Q: The target is a glutaredoxin family protein from Actinomycetota: MLMLGKPGCHLCDDARAIVTEVLADYPAVTFEEQSILDDAGLLDEYAEEIPVVLIDGRVHTIWRVDPARLRKALG

The starting design is a 76-residue minibinder: SRAAKKARRARLRAKRSGAPRALQEKVRREVREEFMDEFERFLRENPDASDEEVEDFLEDFRDRIEDEINERLAQQ

In silico complex, binder last:
Amino acid sequence: MLMLGKPGCHLCDDARAIVTEVLADYPAVTFEEQSILDDAGLLDEYAEEIPVVLIDGRVHTIWRVDPARLRKALG
Amino acid sequence: SRAAKKARRARLRAKRSGAPRALQEKVRREVREEFMDEFERFLRENPDASDEEVEDFLEDFRDRIEDEINERLAQQ
């Protein structure tokens, strides 16, 4: 699981809290984060949509994470 | 194609960099807030949407965001 975000992003902090709580039940799932500030292409594409949560390279959600929907996707 | 859509969005962003930065920030914030409401509605109305269905929705959604930002900047 990958989250695209940036430092100082309050929505990213909220999303991280939800993801880490859910993943306590999914120990095989890894969670990685990447700042869009580190890549001009990511910044250009995602600046208005962070945090972006991807599962297996596919966008699961943007902005906010719903725990129930995330659990269904991890299933 | 997705590459063509990304190139179009990049051209739209380049056009708006000529506007005052404070105005750009204001318009982006306003458009984002309105589109956040629309995305939350989409998810609420489609509680069983797969990640693939969400990603398909977002491809068109991104084009609409960039168009709306530029439209509002042009009206200033």
């Amino acid at each position: 699981m990958l989250m695209l975000g940036k430092p100082g992003c309050h929505l990213c902090d909220d999303a991280r809290a939800i993801v880490t709580e859910v993943l306590a039940d999914y120990p095989a799932v890894t969670f990685e984060e990447q700042s869009i500030l580190d890549d001009a292409g990511l910044l250009d594409e995602y600046a208005e949509e962070i945090p972006v949560v991807l599962i297996d390279g596919r966008v699961h959600t943007i902005w906010r994470v719903d725990p129930a929907r995330l659990r269904k996707a991890l299933g | 194609s997705r590459a063509a859509k990304k190139a179009r969005r990049a051209r739209l962003r380049a056009k708006r960099s000529g506007a005052p930065r404070a105005l750009q920030e204001k318009v982006r914030r306003e458009v984002r807030e309105e589109f956040m409401d629309e995305f939350e509605r989409f998810l609420r109305e489609n509680p069983d949407a797969s990640d693939e269905e969400v990603e398909d929705f977002l491809e068109d959604f991104r084009d609409r965001i960039e168009d709306e930002i530029n439209e509002r900047l042009a009206q200033q």

Where do they meet?

A: The binder's three helices cover a site with the target's hydrophobic Val59, Ile62 and Trp63, its acidic Asp44, Glu45, Glu48 and Glu49, and its basic Arg58, Arg64, Arg69 and Lys72. Every structure and binding effect described here is computed, not measured.

Q: With the starting design as the parent sequence, what does K6R/R32L/F39Y do?

A: It is predicted to be tolerated, with no gain, so the parent stays. Arg6 keeps the salt bridge to target Glu45, and position 32 shifts from target Trp63 to Glu48. Tyr39 preserves the ring's packing on target Ile62 and Trp63, adding a hydrogen bond to Thr61.

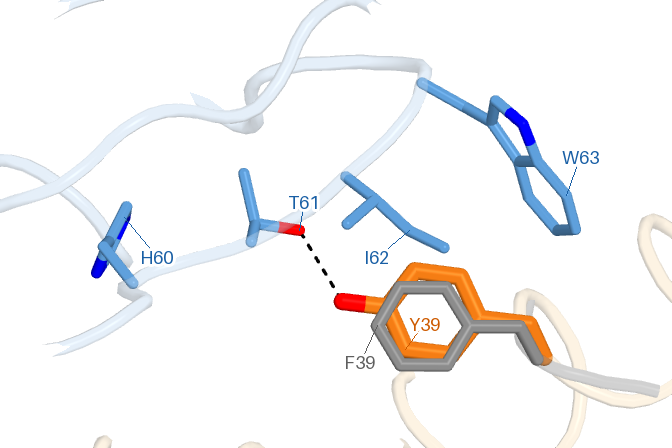
F39Y beside target His60, Thr61, Ile62 and Trp63, with the old side chain gray, the new one orange and target residues blue. Throughout, dashed lines are the polar contacts of just the one model drawn; only those that persist from model to model count as bonds in the text.

Q: And R13H/L58Y/R62I?

A: The calculation disfavors it. Tyr58 gains a hydrogen bond to target Glu49, but Ile62 on the binder cannot keep arginine's salt bridge to that residue, and His13 loses the hydrogen bond to target Asp44's backbone. The lost arginine contacts may outweigh the gain.

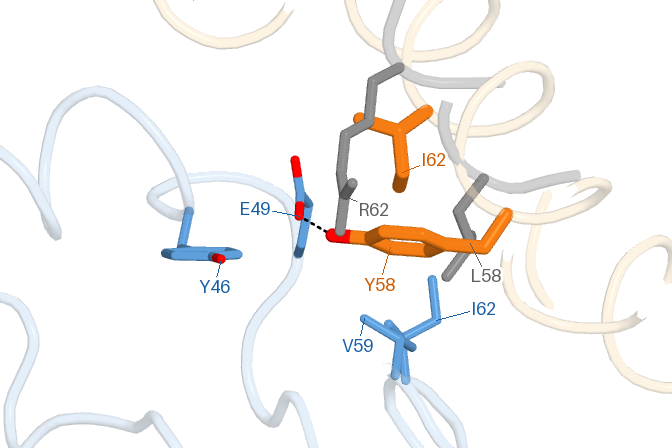
L58Y and R62I near target Tyr46, Glu49, Val59 and Ile62.

Q: What about F39L/A49D?

A: This design comes out level with the parent. Leucine still covers target Ile62 and Trp63, suggesting that position 39 need not be aromatic. The binder's loop gains backbone hydrogen bonds to target Arg69 and Lys72, while binder Asp51 lets go of target His60 and Arg69.

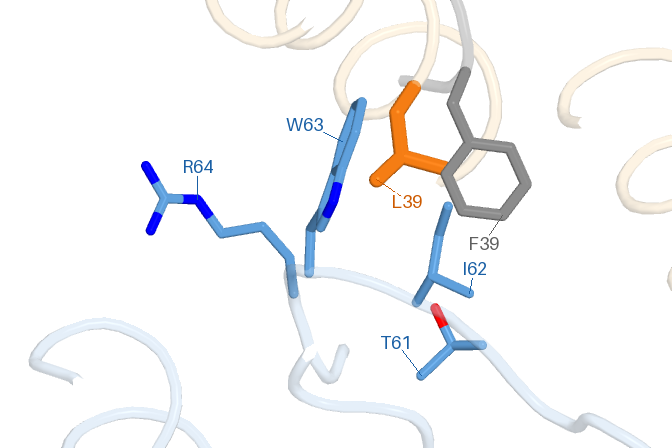
F39L with target Thr61, Ile62, Trp63 and Arg64.

Q: How does R28N/S50Y/L58Y fare?

A: It is predicted to be damaging. Asn28 reduces a salt bridge with target Glu48 to a hydrogen bond, and Tyr50 finds no lasting partner. Tyr58 again reaches target Glu49, Val59 and Ile62. Both designs containing it fall behind, so its bulk may be unwelcome, but both also remove a salt bridge.

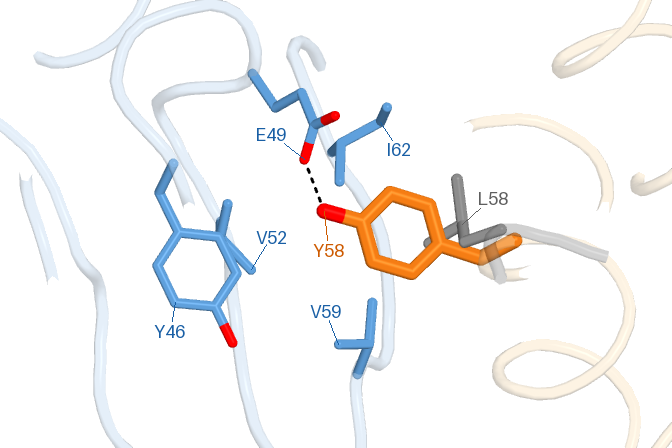
L58Y among target Tyr46, Glu49, Val52, Val59 and Ile62.

Q: What happens with R8H/F39Y?

A: The prediction is essentially unchanged. Neither residue at binder position 8 engages the target steadily. Tyr39 again hydrogen-bonds to target Thr61, apparently to little benefit, perhaps because its hydroxyl must give up water to do so.

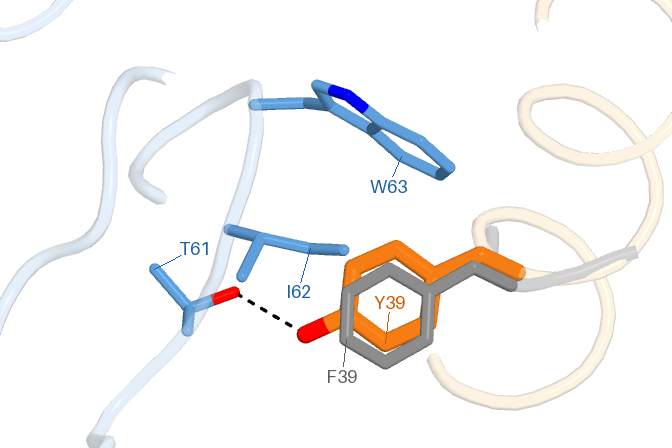
F39Y against target Thr61, Ile62 and Trp63.

Q: And F39L/L43G?

A: The pair is predicted to be tolerated. Leu39 keeps target Trp63 but leaves Ile62, which binder Phe61 and Arg62 now touch, possibly compensating. Binder Leu43 only grazes the target in the parent, so glycine removes little direct contact.

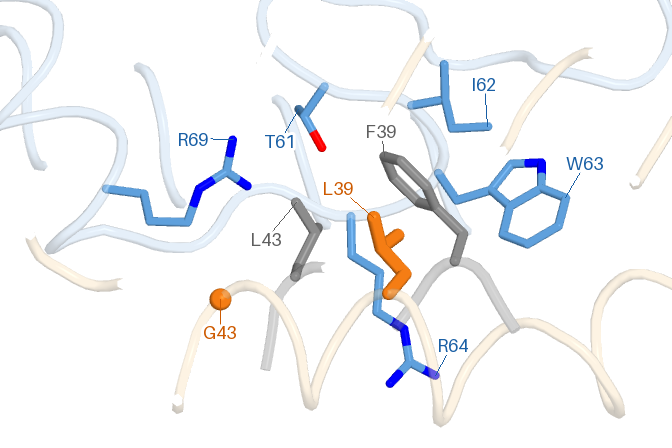
F39L and L43G near target Thr61, Ile62, Trp63, Arg64 and Arg69.

Q: What does R28K/F39V/D51N give?

A: A design disfavored by the calculation. Lys28 and Val39 keep their predecessors' partners, but Asn51 loses the hydrogen bond to target His60 and the salt bridge to Arg69. Removing that negative charge is the likeliest cause, though it is not isolated here.

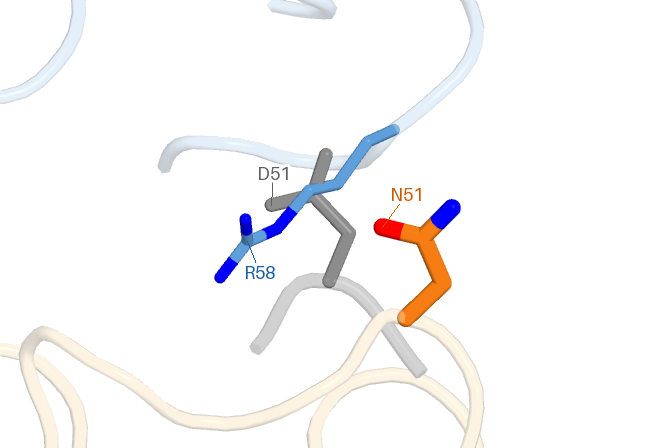
D51N beside target Arg58, with the old binder laid onto the new pose.

Q: How about R13N/F39G/D51Q?

A: It is predicted to be severely damaging. The binder cannot be placed reliably, so its new contacts are unknown. In the parent, these positions hold target Asp44, the Ile62 and Trp63 patch, and His60 and Arg69. Disturbing all three areas may be too much, and glycine can also destabilize a helix.

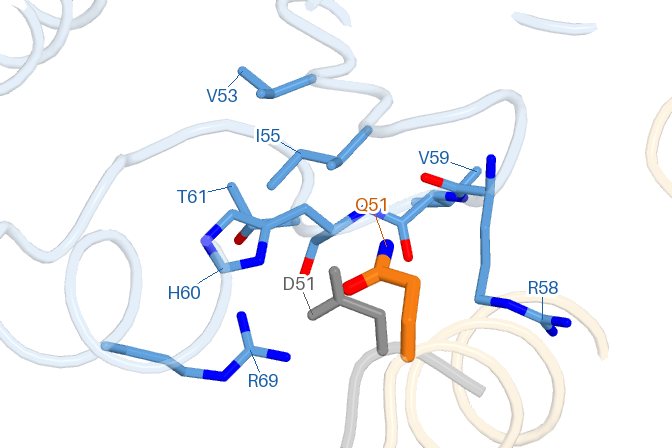
D51Q laid onto the earlier design's pose, with target Val53, Ile55, Arg58, Val59, His60, Thr61 and Arg69.

Q: What of R32L/F39Y?

A: The calculation is indifferent to it. Leu32 trades target Trp63 for Glu48, Tyr39 bonds to target Thr61, and binder Arg13 loses target Asp44. The outcome matches K6R/R32L/F39Y, suggesting that lysine and arginine serve equally at position 6.

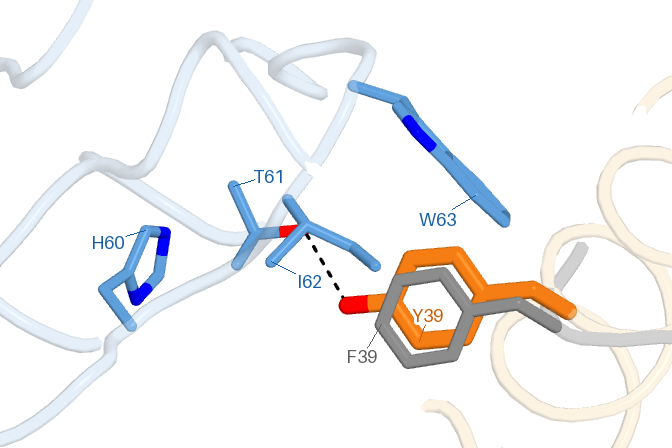
F39Y alongside target His60, Thr61, Ile62 and Trp63.

Q: And A49V/D60E?

A: These substitutions are predicted to be neutral together. Binder position 49 only brushes target Arg69 with either side chain, and position 60 makes no persistent contact, so the interface hardly changes.

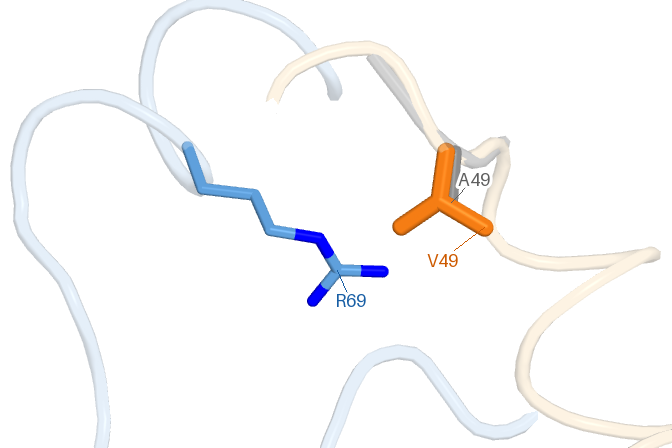
A49V near target Arg69.

Q: What follows from E52S/E55I?

A: The calculation disfavors this design. In the parent, both glutamates lie against target Arg58, and Glu55 forms a salt bridge with it and a hydrogen bond to target Val59's backbone. Ser52 scarcely reaches the arginine, and Ile55 keeps only packing on the valine. This edge seems to prefer acidic partners.

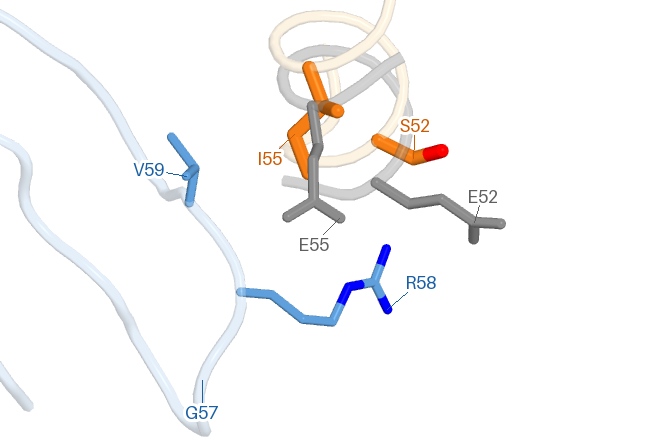
E55I and E52S with target Gly57, Arg58 and Val59.

Q: How does K6H/M36A/E55D compare?

A: It is predicted to be damaging. His6 replaces the salt bridge to target Glu45 with a hydrogen bond, and Ala36 offers target Trp63 a smaller side chain. The shorter Asp55 touches target Val59 but loses its backbone hydrogen bond and the Arg58 salt bridge. Any of these could contribute.

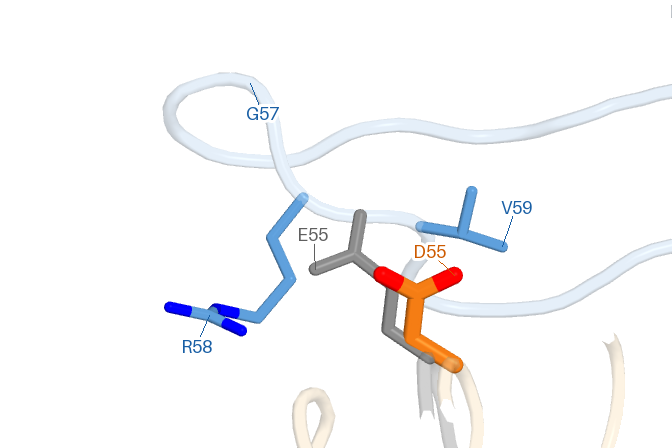
E55D next to target Gly57, Arg58 and Val59.

Q: And R32K/L43Q/A49E?

A: This one is disfavored by the calculation. Lys32 still rests on target Trp63, Gln43 gains a hydrogen bond to target Thr61, and binder Glu49 gains a backbone hydrogen bond with target Arg69. Binder Arg13 loses packing on target Asp44, but that also happens in tolerated designs, so the contacts do not explain the result.

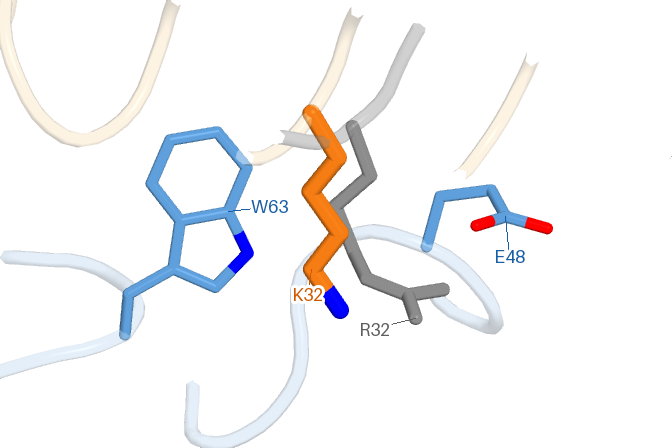
R32K near target Glu48 and Trp63.

Q: What about L43P/D48L/L58K?

A: The calculation strongly disfavors it and yields no trustworthy arrangement of the complex. Proline may break helix 2, Leu48 cannot keep aspartate's salt bridge to target Lys72, and Lys58 puts a charge where leucine meets target Ile62. These are inferences from the parent sequence, which is still the starting design.

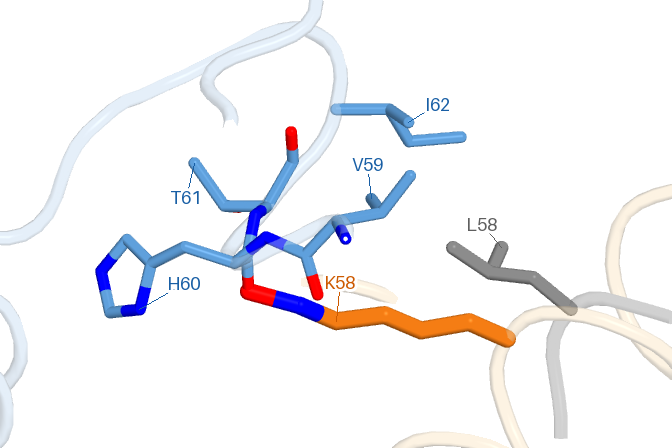
L58K with target Val59, His60, Thr61 and Ile62.

Q: What does A10R/Q24L/A49V do?

A: It is predicted to be advantageous and becomes the parent sequence. Arg10 forms a salt bridge with target Asp44, where alanine has no stable contact, and binder Ile65 now meets target Glu48. Leu24 stays off the interface and Val49 remains marginal. The added charge pair is the most plausible explanation, though the substitutions arrive together.

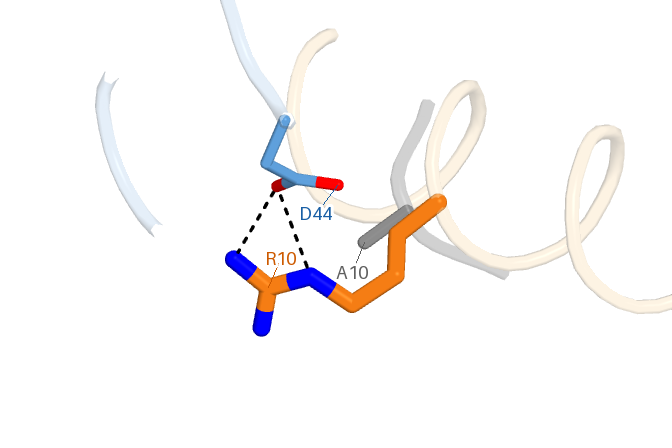
A10R beside target Asp44.

Q: On that parent, how does F39Y/E55D/L58V fare?

A: It is favored by the calculation, and all three substitutions carry forward. Tyr39 adds its hydrogen bond to target Thr61, and the smaller Val58 still touches target Ile62. Asp55 loses the salt bridge to target Arg58 but packs against it and keeps the Val59 backbone bond. Binder Arg32 also gains a salt bridge to target Glu48. Since F39Y appears earlier in neutral designs and E55D in a disfavored one, the benefit may come from Val58 or from the combination.

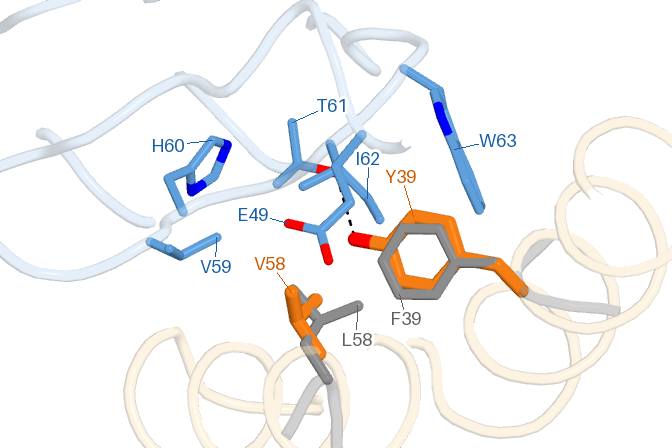
F39Y and L58V among target Glu49, Val59, His60, Thr61, Ile62 and Trp63.

Q: And F61L/E71L?

A: The pair is predicted to be advantageous and joins the parent sequence. Leu61 lies against target Trp63 as phenylalanine does, position 71 has no regular partner either way, and binder Arg62 loses its packing on target Tyr46. The contacts offer no clear reason for the gain.

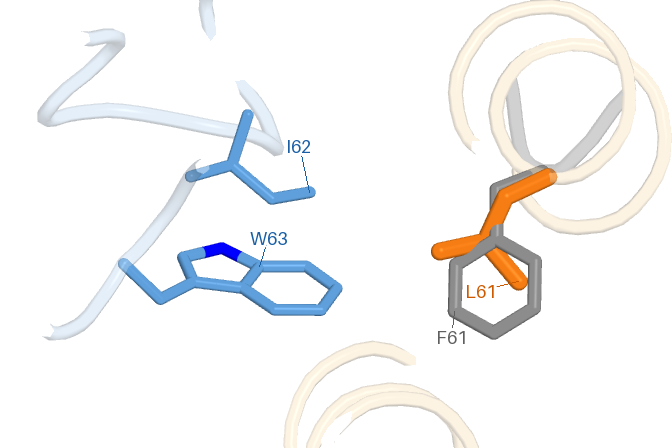
F61L against target Ile62 and Trp63.

Q: What happens with K6R/R32L/D55E?

A: The calculation disfavors it, so the parent stays. Arg6 gains a salt bridge to target Glu45, and Glu55 gains one to target Arg58, plus the Val59 backbone bond that Asp55 lacks in this parent. Leu32, however, gives up target Trp63 and the Glu48 salt bridge. Arg32 lacks that bridge in the starting design, which may explain why R32L is tolerated there, although a cost from D55E cannot be excluded.

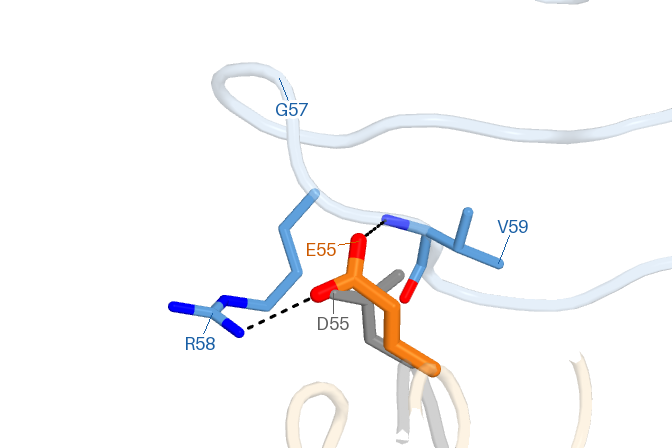
D55E near target Gly57, Arg58 and Val59.

Q: Which design is best overall?

A: The one carrying A10R/Q24L/F39Y/A49V/E55D/L58V/F61L/E71L, which the calculation strongly favors over the start and models with a confident interface.

Its sequence is: SRAAKKARRRRLRAKRSGAPRALLEKVRREVREEFMDEYERFLRENPDVSDEEVDDFVEDLRDRIEDEINLRLAQQ

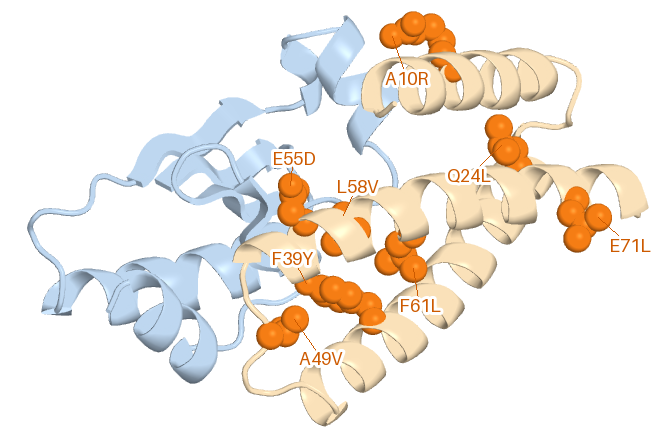
The whole final complex, with the target pale blue, the binder pale orange and side chains that differ from the start as orange spheres.

Q: What does this target want from a binder?

A: The predictions favor a hydrophobic center flanked by complementary charges. Binder Met36, Tyr39, Val58, Leu61 and Ile65 cover target Ile62 and Trp63. Modest aliphatic side chains suffice at 58 and 61, while 39 accepts phenylalanine, tyrosine or leucine.

Facing the target's acidic Asp44, Glu45, Glu48 and Glu49, they favor long basic side chains, notably binder arginines at 10, 13, 28, 32 and 62. Facing its basic residues, they favor acids: binder Glu40 at target Arg64, Asp48 at target Lys72, Asp51 at target His60 and Arg69, and Glu52 and Asp55 at target Arg58.

Because every design combines substitutions, cautions about single positions are tentative. The predictions argue against stripping those charges, placing tyrosine or lysine at 58, or putting glycine at 39 or proline at 43. They also show that an extra hydrogen bond or salt bridge does not guarantee a more favored design.